We start with a nanobody that lies against a largely helical face of its target, a carrier domain-containing protein, touching it with all three CDR loops and part of the framework. Nothing here has been measured: the structures and every effect on binding are computed predictions.

Here is the target: MSDILKKLQPIFQDIFEDDELLITAESNAATVEDWDSLAHITLIFAIEQEFEIKFALGELEAMKNVGDMVELMQTKLSE

And here is the starting binder: DVQLVESGGGLVQPGGSLRLSCAASGRLSSDYFMGWFRQAPGKEREFIGAIQLYYGGLYYAVSEKGRFTISRDNSKNTLYLQMNSLRPEDTAVYYCAALMLSRRGGYRLIIDYWGQGTLVTVSS

Predicted complex (target, then binder):
């Protein structure tokens, strides 16, 4: 769990161009500045490429924060 | 050399439906995404959603809440936007775009091609 969140930090920092950005399980588009729709799909695509996983549309629509994302990633990586 | 041509815009009453089409001429690599944007008068261009050409993965803007559906016909290289339950605030120019994820020096989503747009007016 925390290992995935640690691995997500540099991806977020790169996409948002902020090396001091710290993402928590509660982080979402309302709490992270400049998390617009293009940043969102860029994040999803980057994560899919980096971790070699795929998100289904229903899974993406159900995500409310980074904590939900990490839980979903843990499930996909253990399969 | 790729051209994107949107069609299907027009005048529609509130509560109505409209299907937009985007035909891609030329050859798009399967590494691309094709997507829809819109721009209402006086507003910035807004992302609606996209489909990844290789995997067929569908991605909608966080704000999108299920009235619009993106699909494509692989055999015709055509992207569709089905718009239901239309409201006056959906009035905008709708643009087709081709997007690529660049991995050079980090992850960047780059929009390589834009269509010229098709106007949708929702009015009684």
């Amino acid at each position: 769990m925390s290992d995935i969140l640690k691995k997500l930090q540099p991806i977020f920092q790169d996409i948002f161009e902020d090396d001091e950005l710290l993402i928590t399980a509660e982080s979402n588009a309302a709490t992270v500045e400049d998390w617009d729709s293009l940043a969102h799909i860029t994040l999803i695509f980057a994560i899919e490429q980096e971790f070699e996983i795929k998100f289904a549309l229903g899974e993406l629509e159900a995500m409310k924060n980074v904590g939900d994302m990490v839980e979903l990633m843990q499930t996909k990586l253990s399969e | 050399d790729v051209q994107l041509v949107e069609s299907g815009g027009g005048l529609v009453q509130p509560g109505g439906s409209l299907r937009l089409s985007c035909a891609a001429s030329g050859r798009l690599s399967s590494d691309y995404f094709m997507g829809w944007f819109r721009q209402a008068p006086g507003k910035e261009r807004e992302f609606i959603g996209a489909i990844q050409l290789y995997y067929g993965g569908l991605y909608y803007a966080v704000s999108e809440k299920g009235r619009f559906t993106i699909s494509r016909d692989n055999s015709k290289n055509t992207l569709y936007l089905q718009m239901n339950s239309l409201r006056p605030e959906d009035t905008a120019v709708y643009y087709c775009a081709a997007l690529m994820l660049s991995r050079r020096g980090g992850y960047r989503l780059i929009i390589d091609y834009w269509g010229q747009g098709t106007l949708v007016t929702v009015s009684s």

Numbering runs sequentially along each chain, with no antibody scheme. The binder's Phe33, Tyr59, Leu101 and Leu109 gather around the target's Phe45, while framework Phe37 and Phe47 cover the target's Leu38. Each candidate is built on the best design so far, which we call the template.

Our first candidate has phenylalanine in place of Leu58, which grazes the target's Leu57 and Leu60 from CDR2, and lysine in place of Arg108, which forms a salt bridge from CDR3 to the target's Glu17. The predicted verdict for binding is impairment. No reliable pose emerges. Lysine keeps the charge but may reach less well, though either swap could be responsible.

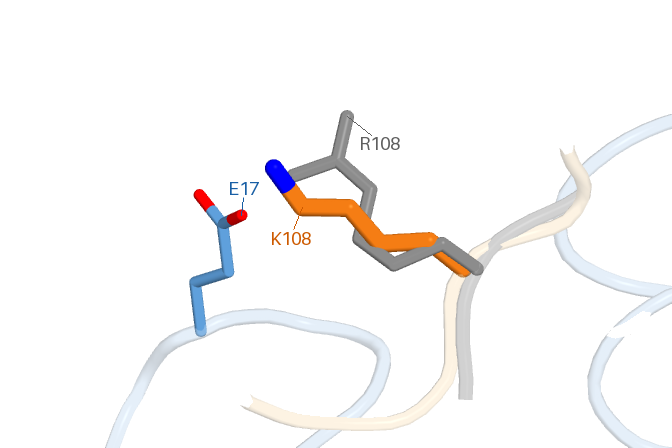
Lysine in place of Arg108 near the target's Glu17, with the old side chain gray, the new one orange and the target blue. In every panel, a dashed line is a polar contact in that particular model; a bond that most other predictions lack is treated as absent in the text.

Next, in CDR3, come threonine in place of Leu101, which rests on the target's Phe45, and leucine in place of Tyr107. That tyrosine lies against the target's Ile15 and Ala46, hydrogen-bonding to Glu50 and, through backbone, Asp14. These swaps reduce predicted affinity. The pose is uncertain, perhaps because both smaller side chains cover less of the helices.

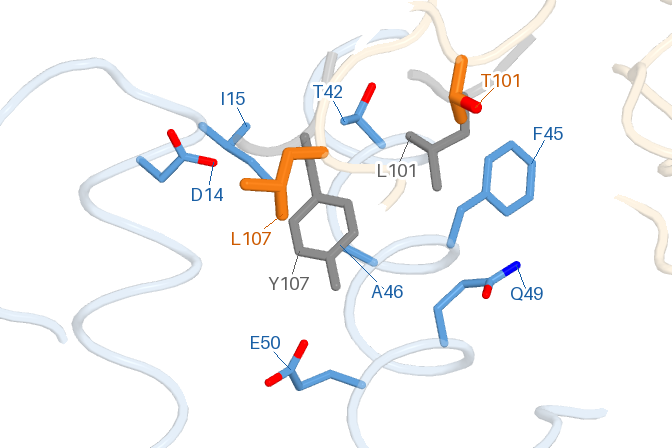
Leu107 and Thr101, overlaid on the template's pose, with the target's Ile15, Phe45 and Glu50.

Now take tyrosine in place of Phe33, CDR1's contact with the target's Phe45, and histidine in place of Tyr107, beside the target's Ile15 and Ala46. This candidate is predicted to perform better than the template. Both residues keep their contacts, and His107 adds a hydrogen bond to the target's Asp14, a plausible source of the gain. We carry both swaps forward.

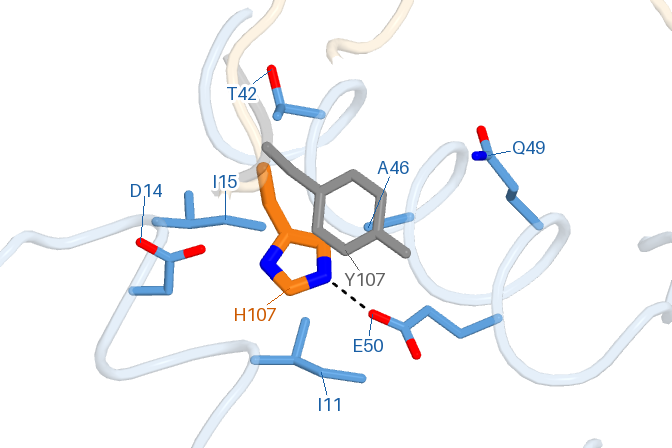
Histidine in place of Tyr107, with the target's Asp14, Ile15 and Glu50.

In CDR2, we put arginine in place of both the lightly engaged Leu58 and Tyr59, which nestles against the target's Ile41, Ile44, Phe45 and Leu60 and hydrogen-bonds to Glu48. Judged against the template, the modelled hold is far looser. There is no dependable pose; a charged side chain probably suits that greasy patch poorly.

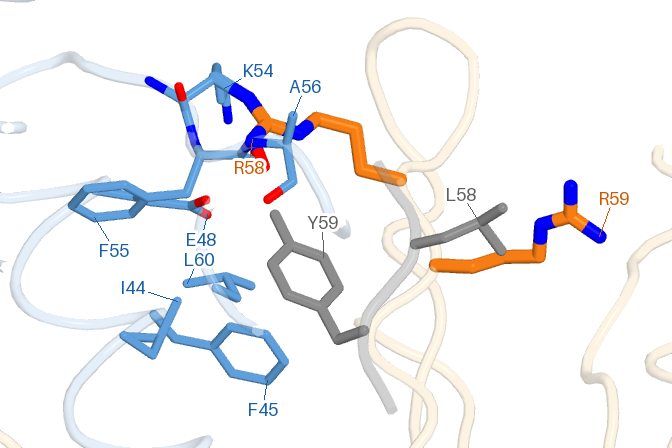
Arg58 and Arg59, with the target's Ile44, Phe45 and Glu48.

Consider glycine in place of Tyr33 and isoleucine in place of Tyr59, replacing two rings that touch the target's Phe45. Bearing these swaps, the nanobody is expected to bind far less strongly. Its placement is unresolved. Glycine offers no side chain and isoleucine no hydroxyl, so both packing and hydrogen bonding likely suffer.

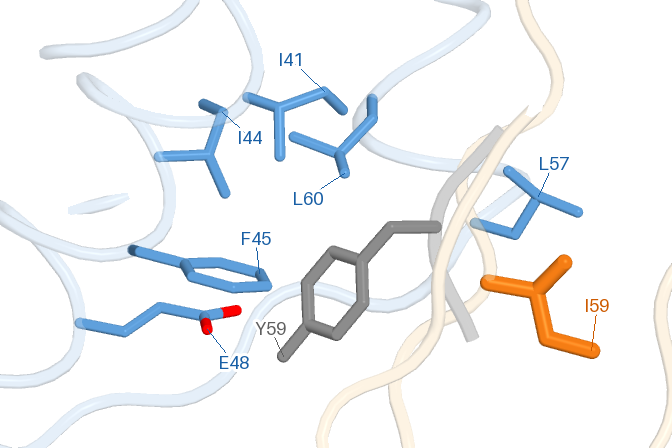
Isoleucine in place of Tyr59, with the target's Ile44, Phe45 and Glu48.

Next is asparagine in place of Tyr55, which leans on the target's Lys54 from CDR2, with histidine in place of Leu101, now touching the target's Phe45, Ala46 and Gln49. The computed verdict is impaired binding. Neither newcomer keeps a steady contact, and the binder shifts. Its framework gains contacts with the target's Ser37 and Leu60 but leaves Leu57, while its Tyr59 loses the target's Ile44 and Leu60. These polar replacements may anchor the loops less well.

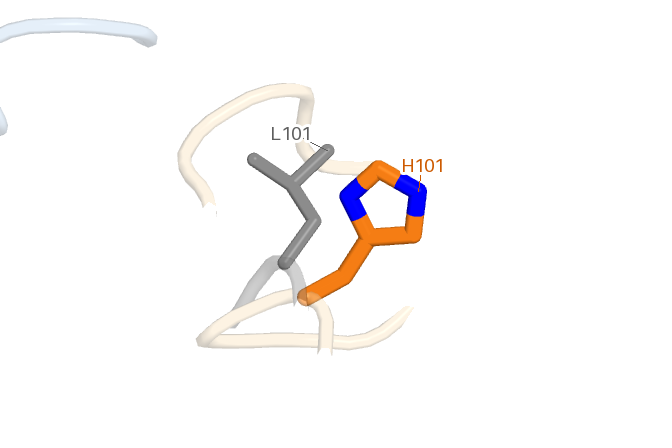
Histidine in place of Leu101, with the template overlaid on the new pose.

What about phenylalanine in place of Leu101, on that same patch, and aspartate in place of Arg108, which now has no steady partner? The pair lowers predicted affinity. Phe101 keeps leucine's contacts and adds the target's Thr42, while Asp108 stays unengaged, so the contacts don't explain the loss.

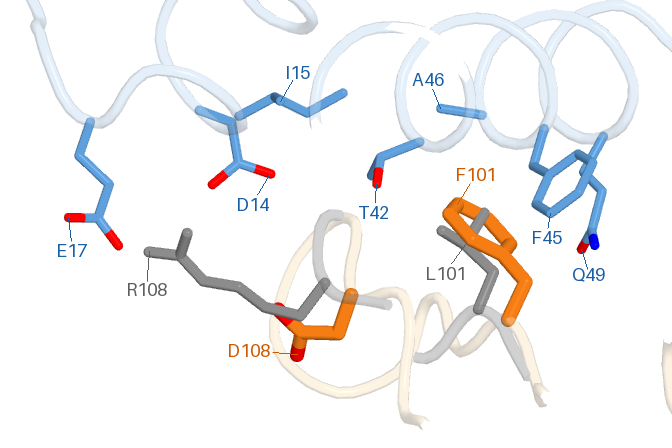
Phe101 and Asp108, with the target's Glu17, Thr42 and Phe45.

Returning to the rings on the target's Phe45, we try phenylalanine in place of Tyr33 and methionine in place of Tyr59. In the prediction, this candidate performs far worse than the template. No trustworthy pose appears. Since Phe33 made its contact in the starting design, suspicion falls on the flexible methionine.

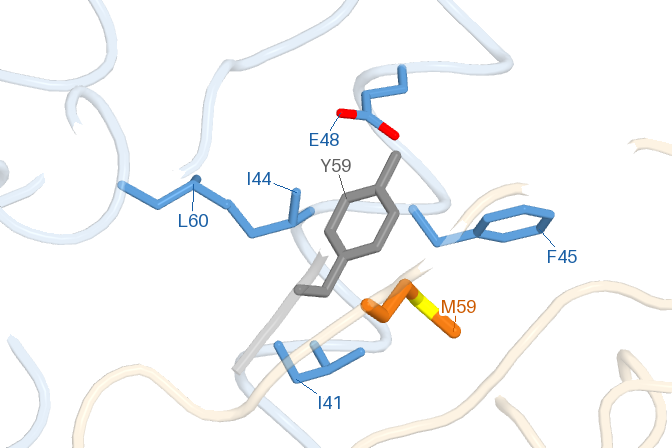
Methionine in place of Tyr59, with the target's Ile41, Phe45 and Glu48.

Now aspartate goes in place of Tyr55, against the target's Lys54, and phenylalanine in place of CDR3's Leu99, which just brushes the target's Phe45. The predicted hold is looser than the template's. Yet Asp55 forms a salt bridge with that lysine, Phe99 settles on the target's ring, and the binder's Lys65 meets the target's Glu61. These contacts leave the decline unexplained.

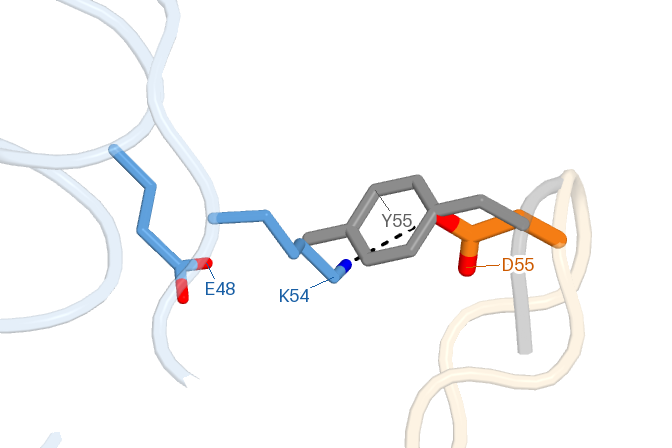
Aspartate in place of Tyr55, with the target's Glu48 and Lys54.

Then we have isoleucine in place of Leu101, on the target's Phe45, Ala46 and Gln49, and tryptophan in place of His107, which hydrogen-bonds to the target's Asp14 and Glu50. With these swaps, the nanobody is predicted to bind far more strongly. Trp107 retains only the backbone hydrogen bond to Asp14, but spreads across the target's Ile11, Ile15, Ala46, Gln49 and Glu50. Ile101 stays on the target's Phe45 and Ala46, and the binder's Arg103 gains a salt bridge to Glu50. Burying the broad ring probably helps, though we cannot divide the credit. Both swaps enter the template.

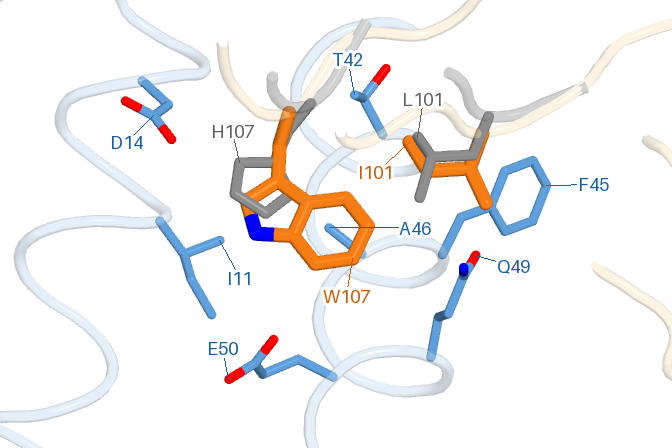
Trp107 and Ile101, with the target's Ile11, Phe45, Ala46 and Glu50.

Next we put isoleucine in place of Tyr33, on the target's Phe45, and tyrosine in place of Arg108, now skimming the target's Thr42. The predicted verdict is severe impairment. The pose is unclear, but a branched side chain may substitute poorly for the ring at 33.

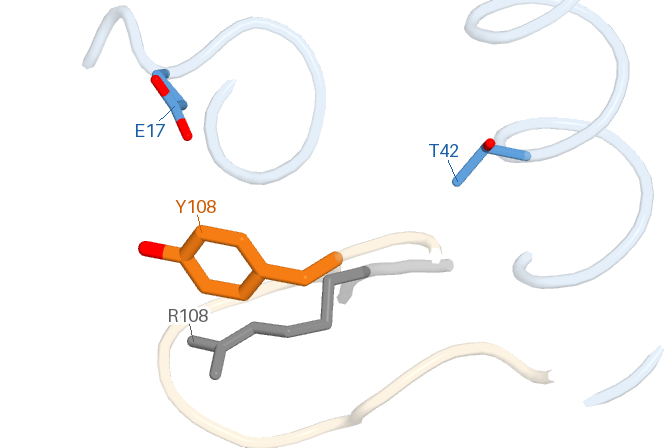
Tyrosine in place of Arg108, overlaid on the template's pose, with the target's Glu17 and Thr42.

We revisit aspartate in place of Tyr55, still against the target's Lys54, this time with methionine in place of Leu99, which now lacks a steady contact. These swaps enhance predicted affinity. Asp55 again makes its salt bridge, and the binder's Gln52 and Tyr59 add hydrogen bonds to the same lysine; Met99 only grazes the target's Phe45. That polar network may explain the gain, but both the partner swap and the template differ from the earlier aspartate candidate. We keep both swaps.

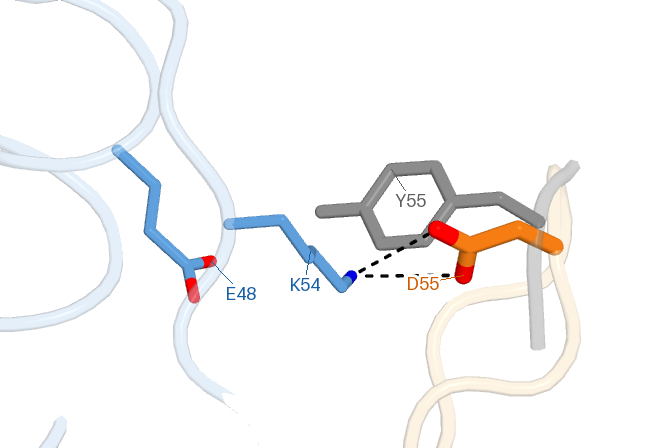
Aspartate in place of Tyr55, beside the target's Lys54 and Glu48.

Now take alanine in place of Leu58, lightly touching the target's Leu57, and tyrosine in place of Trp107, which covers the patch around the target's Ile15 and Ala46. Compared with the template, the computed hold is far looser. Ala58 keeps its light touch. Tyr107 hydrogen-bonds to the target's Glu50 but loses Gln49 and the backbone bond to Asp14, suggesting that the larger ring fits better.

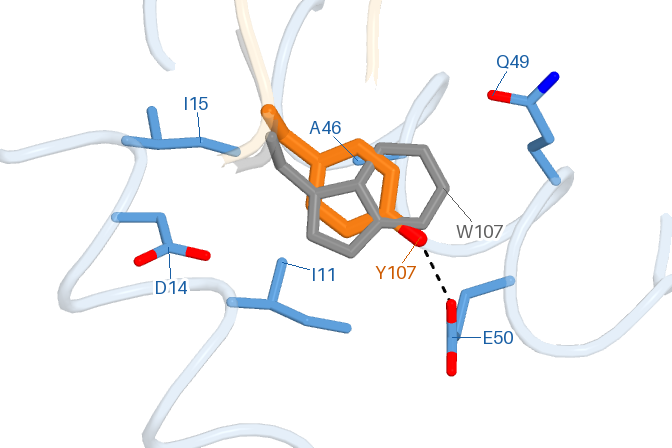
Tyrosine in place of Trp107, with the target's Asp14, Gln49 and Glu50.

Another candidate pairs isoleucine in place of Tyr33, on the target's Phe45, with isoleucine in place of CDR3's Leu109, on the target's Leu38, Thr42 and Phe45. So altered, the nanobody is expected to bind far less strongly. No convincing pose is found. Side-chain shape may matter here as much as greasiness.

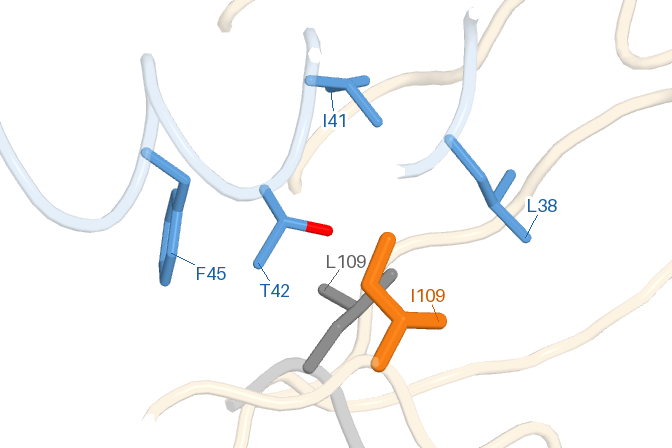
Isoleucine in place of Leu109, with the target's Leu38, Thr42 and Phe45.

Suppose we introduce isoleucine in place of Tyr59, now hydrogen-bonded to the target's Glu48 and Lys54, and tyrosine in place of Trp107, over the target's Ile15 and Ala46. The modelled verdict is a large impairment. The binder cannot be placed reliably, plausibly because two broad contacts shrink at once.

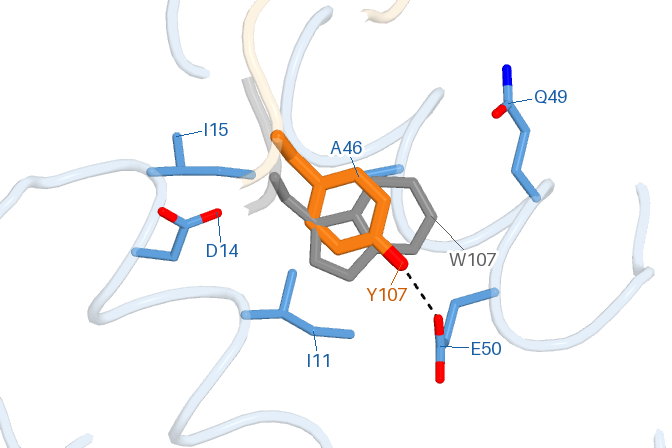
Tyrosine in place of Trp107, with the target's Ile11, Ile15 and Ala46.

We also try tryptophan in place of Tyr59, on the patch around the target's Ile44, and lysine in place of Arg103, CDR3's salt bridge to the target's Glu50. These swaps sharply reduce predicted affinity. With no secure pose, we can only suspect that tryptophan crowds the site, or that lysine bridges less well.

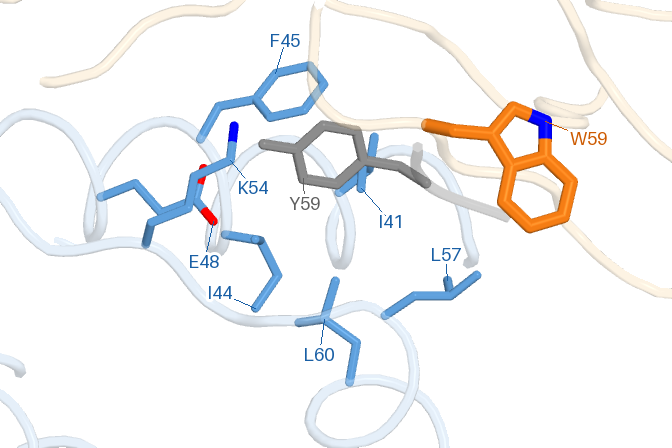
Tryptophan in place of Tyr59, overlaid on the template's pose, with the target's Ile44, Phe45 and Glu48.

The best design therefore carries Tyr33, Asp55, Met99, Ile101 and Trp107. Its interface is confidently modelled, and it is predicted to bind far better than the start.

Here is its sequence: DVQLVESGGGLVQPGGSLRLSCAASGRLSSDYYMGWFRQAPGKEREFIGAIQLYDGGLYYAVSEKGRFTISRDNSKNTLYLQMNSLRPEDTAVYYCAAMMISRRGGWRLIIDYWGQGTLVTVSS

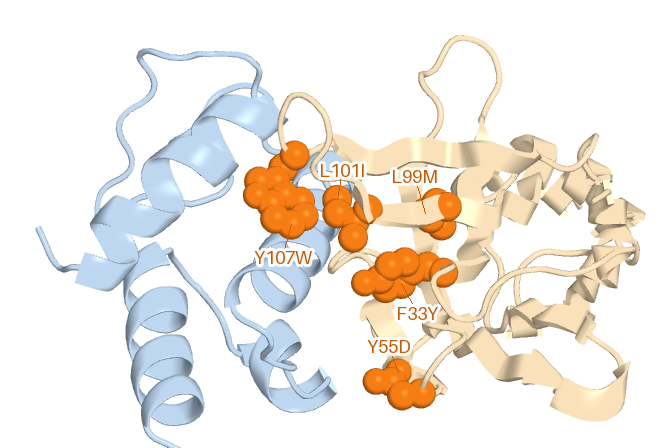
The final complex, target pale blue and binder pale orange, with side chains that differ from the start as orange spheres.

So what does this target want? The predictions favor a close-fitting hydrophobic collar around its Phe45, made from the binder's Tyr33, Tyr59, Ile101 and Leu109, with framework rings covering the target's Leu38 and Leu57. They favor a broad tryptophan at binder position 107, and complementary charges alongside: Asp55 for the target's Lys54, at least in the company of Met99, and Arg103 for the target's Glu50.

They disfavor replacing the binder's Tyr59, dropping the ring at 33, shrinking Trp107, or putting a polar or aromatic residue at 101. Because the swaps came in pairs, each warning is an inference. The best supported concerns Tyr59: every candidate without it is predicted to bind far more weakly.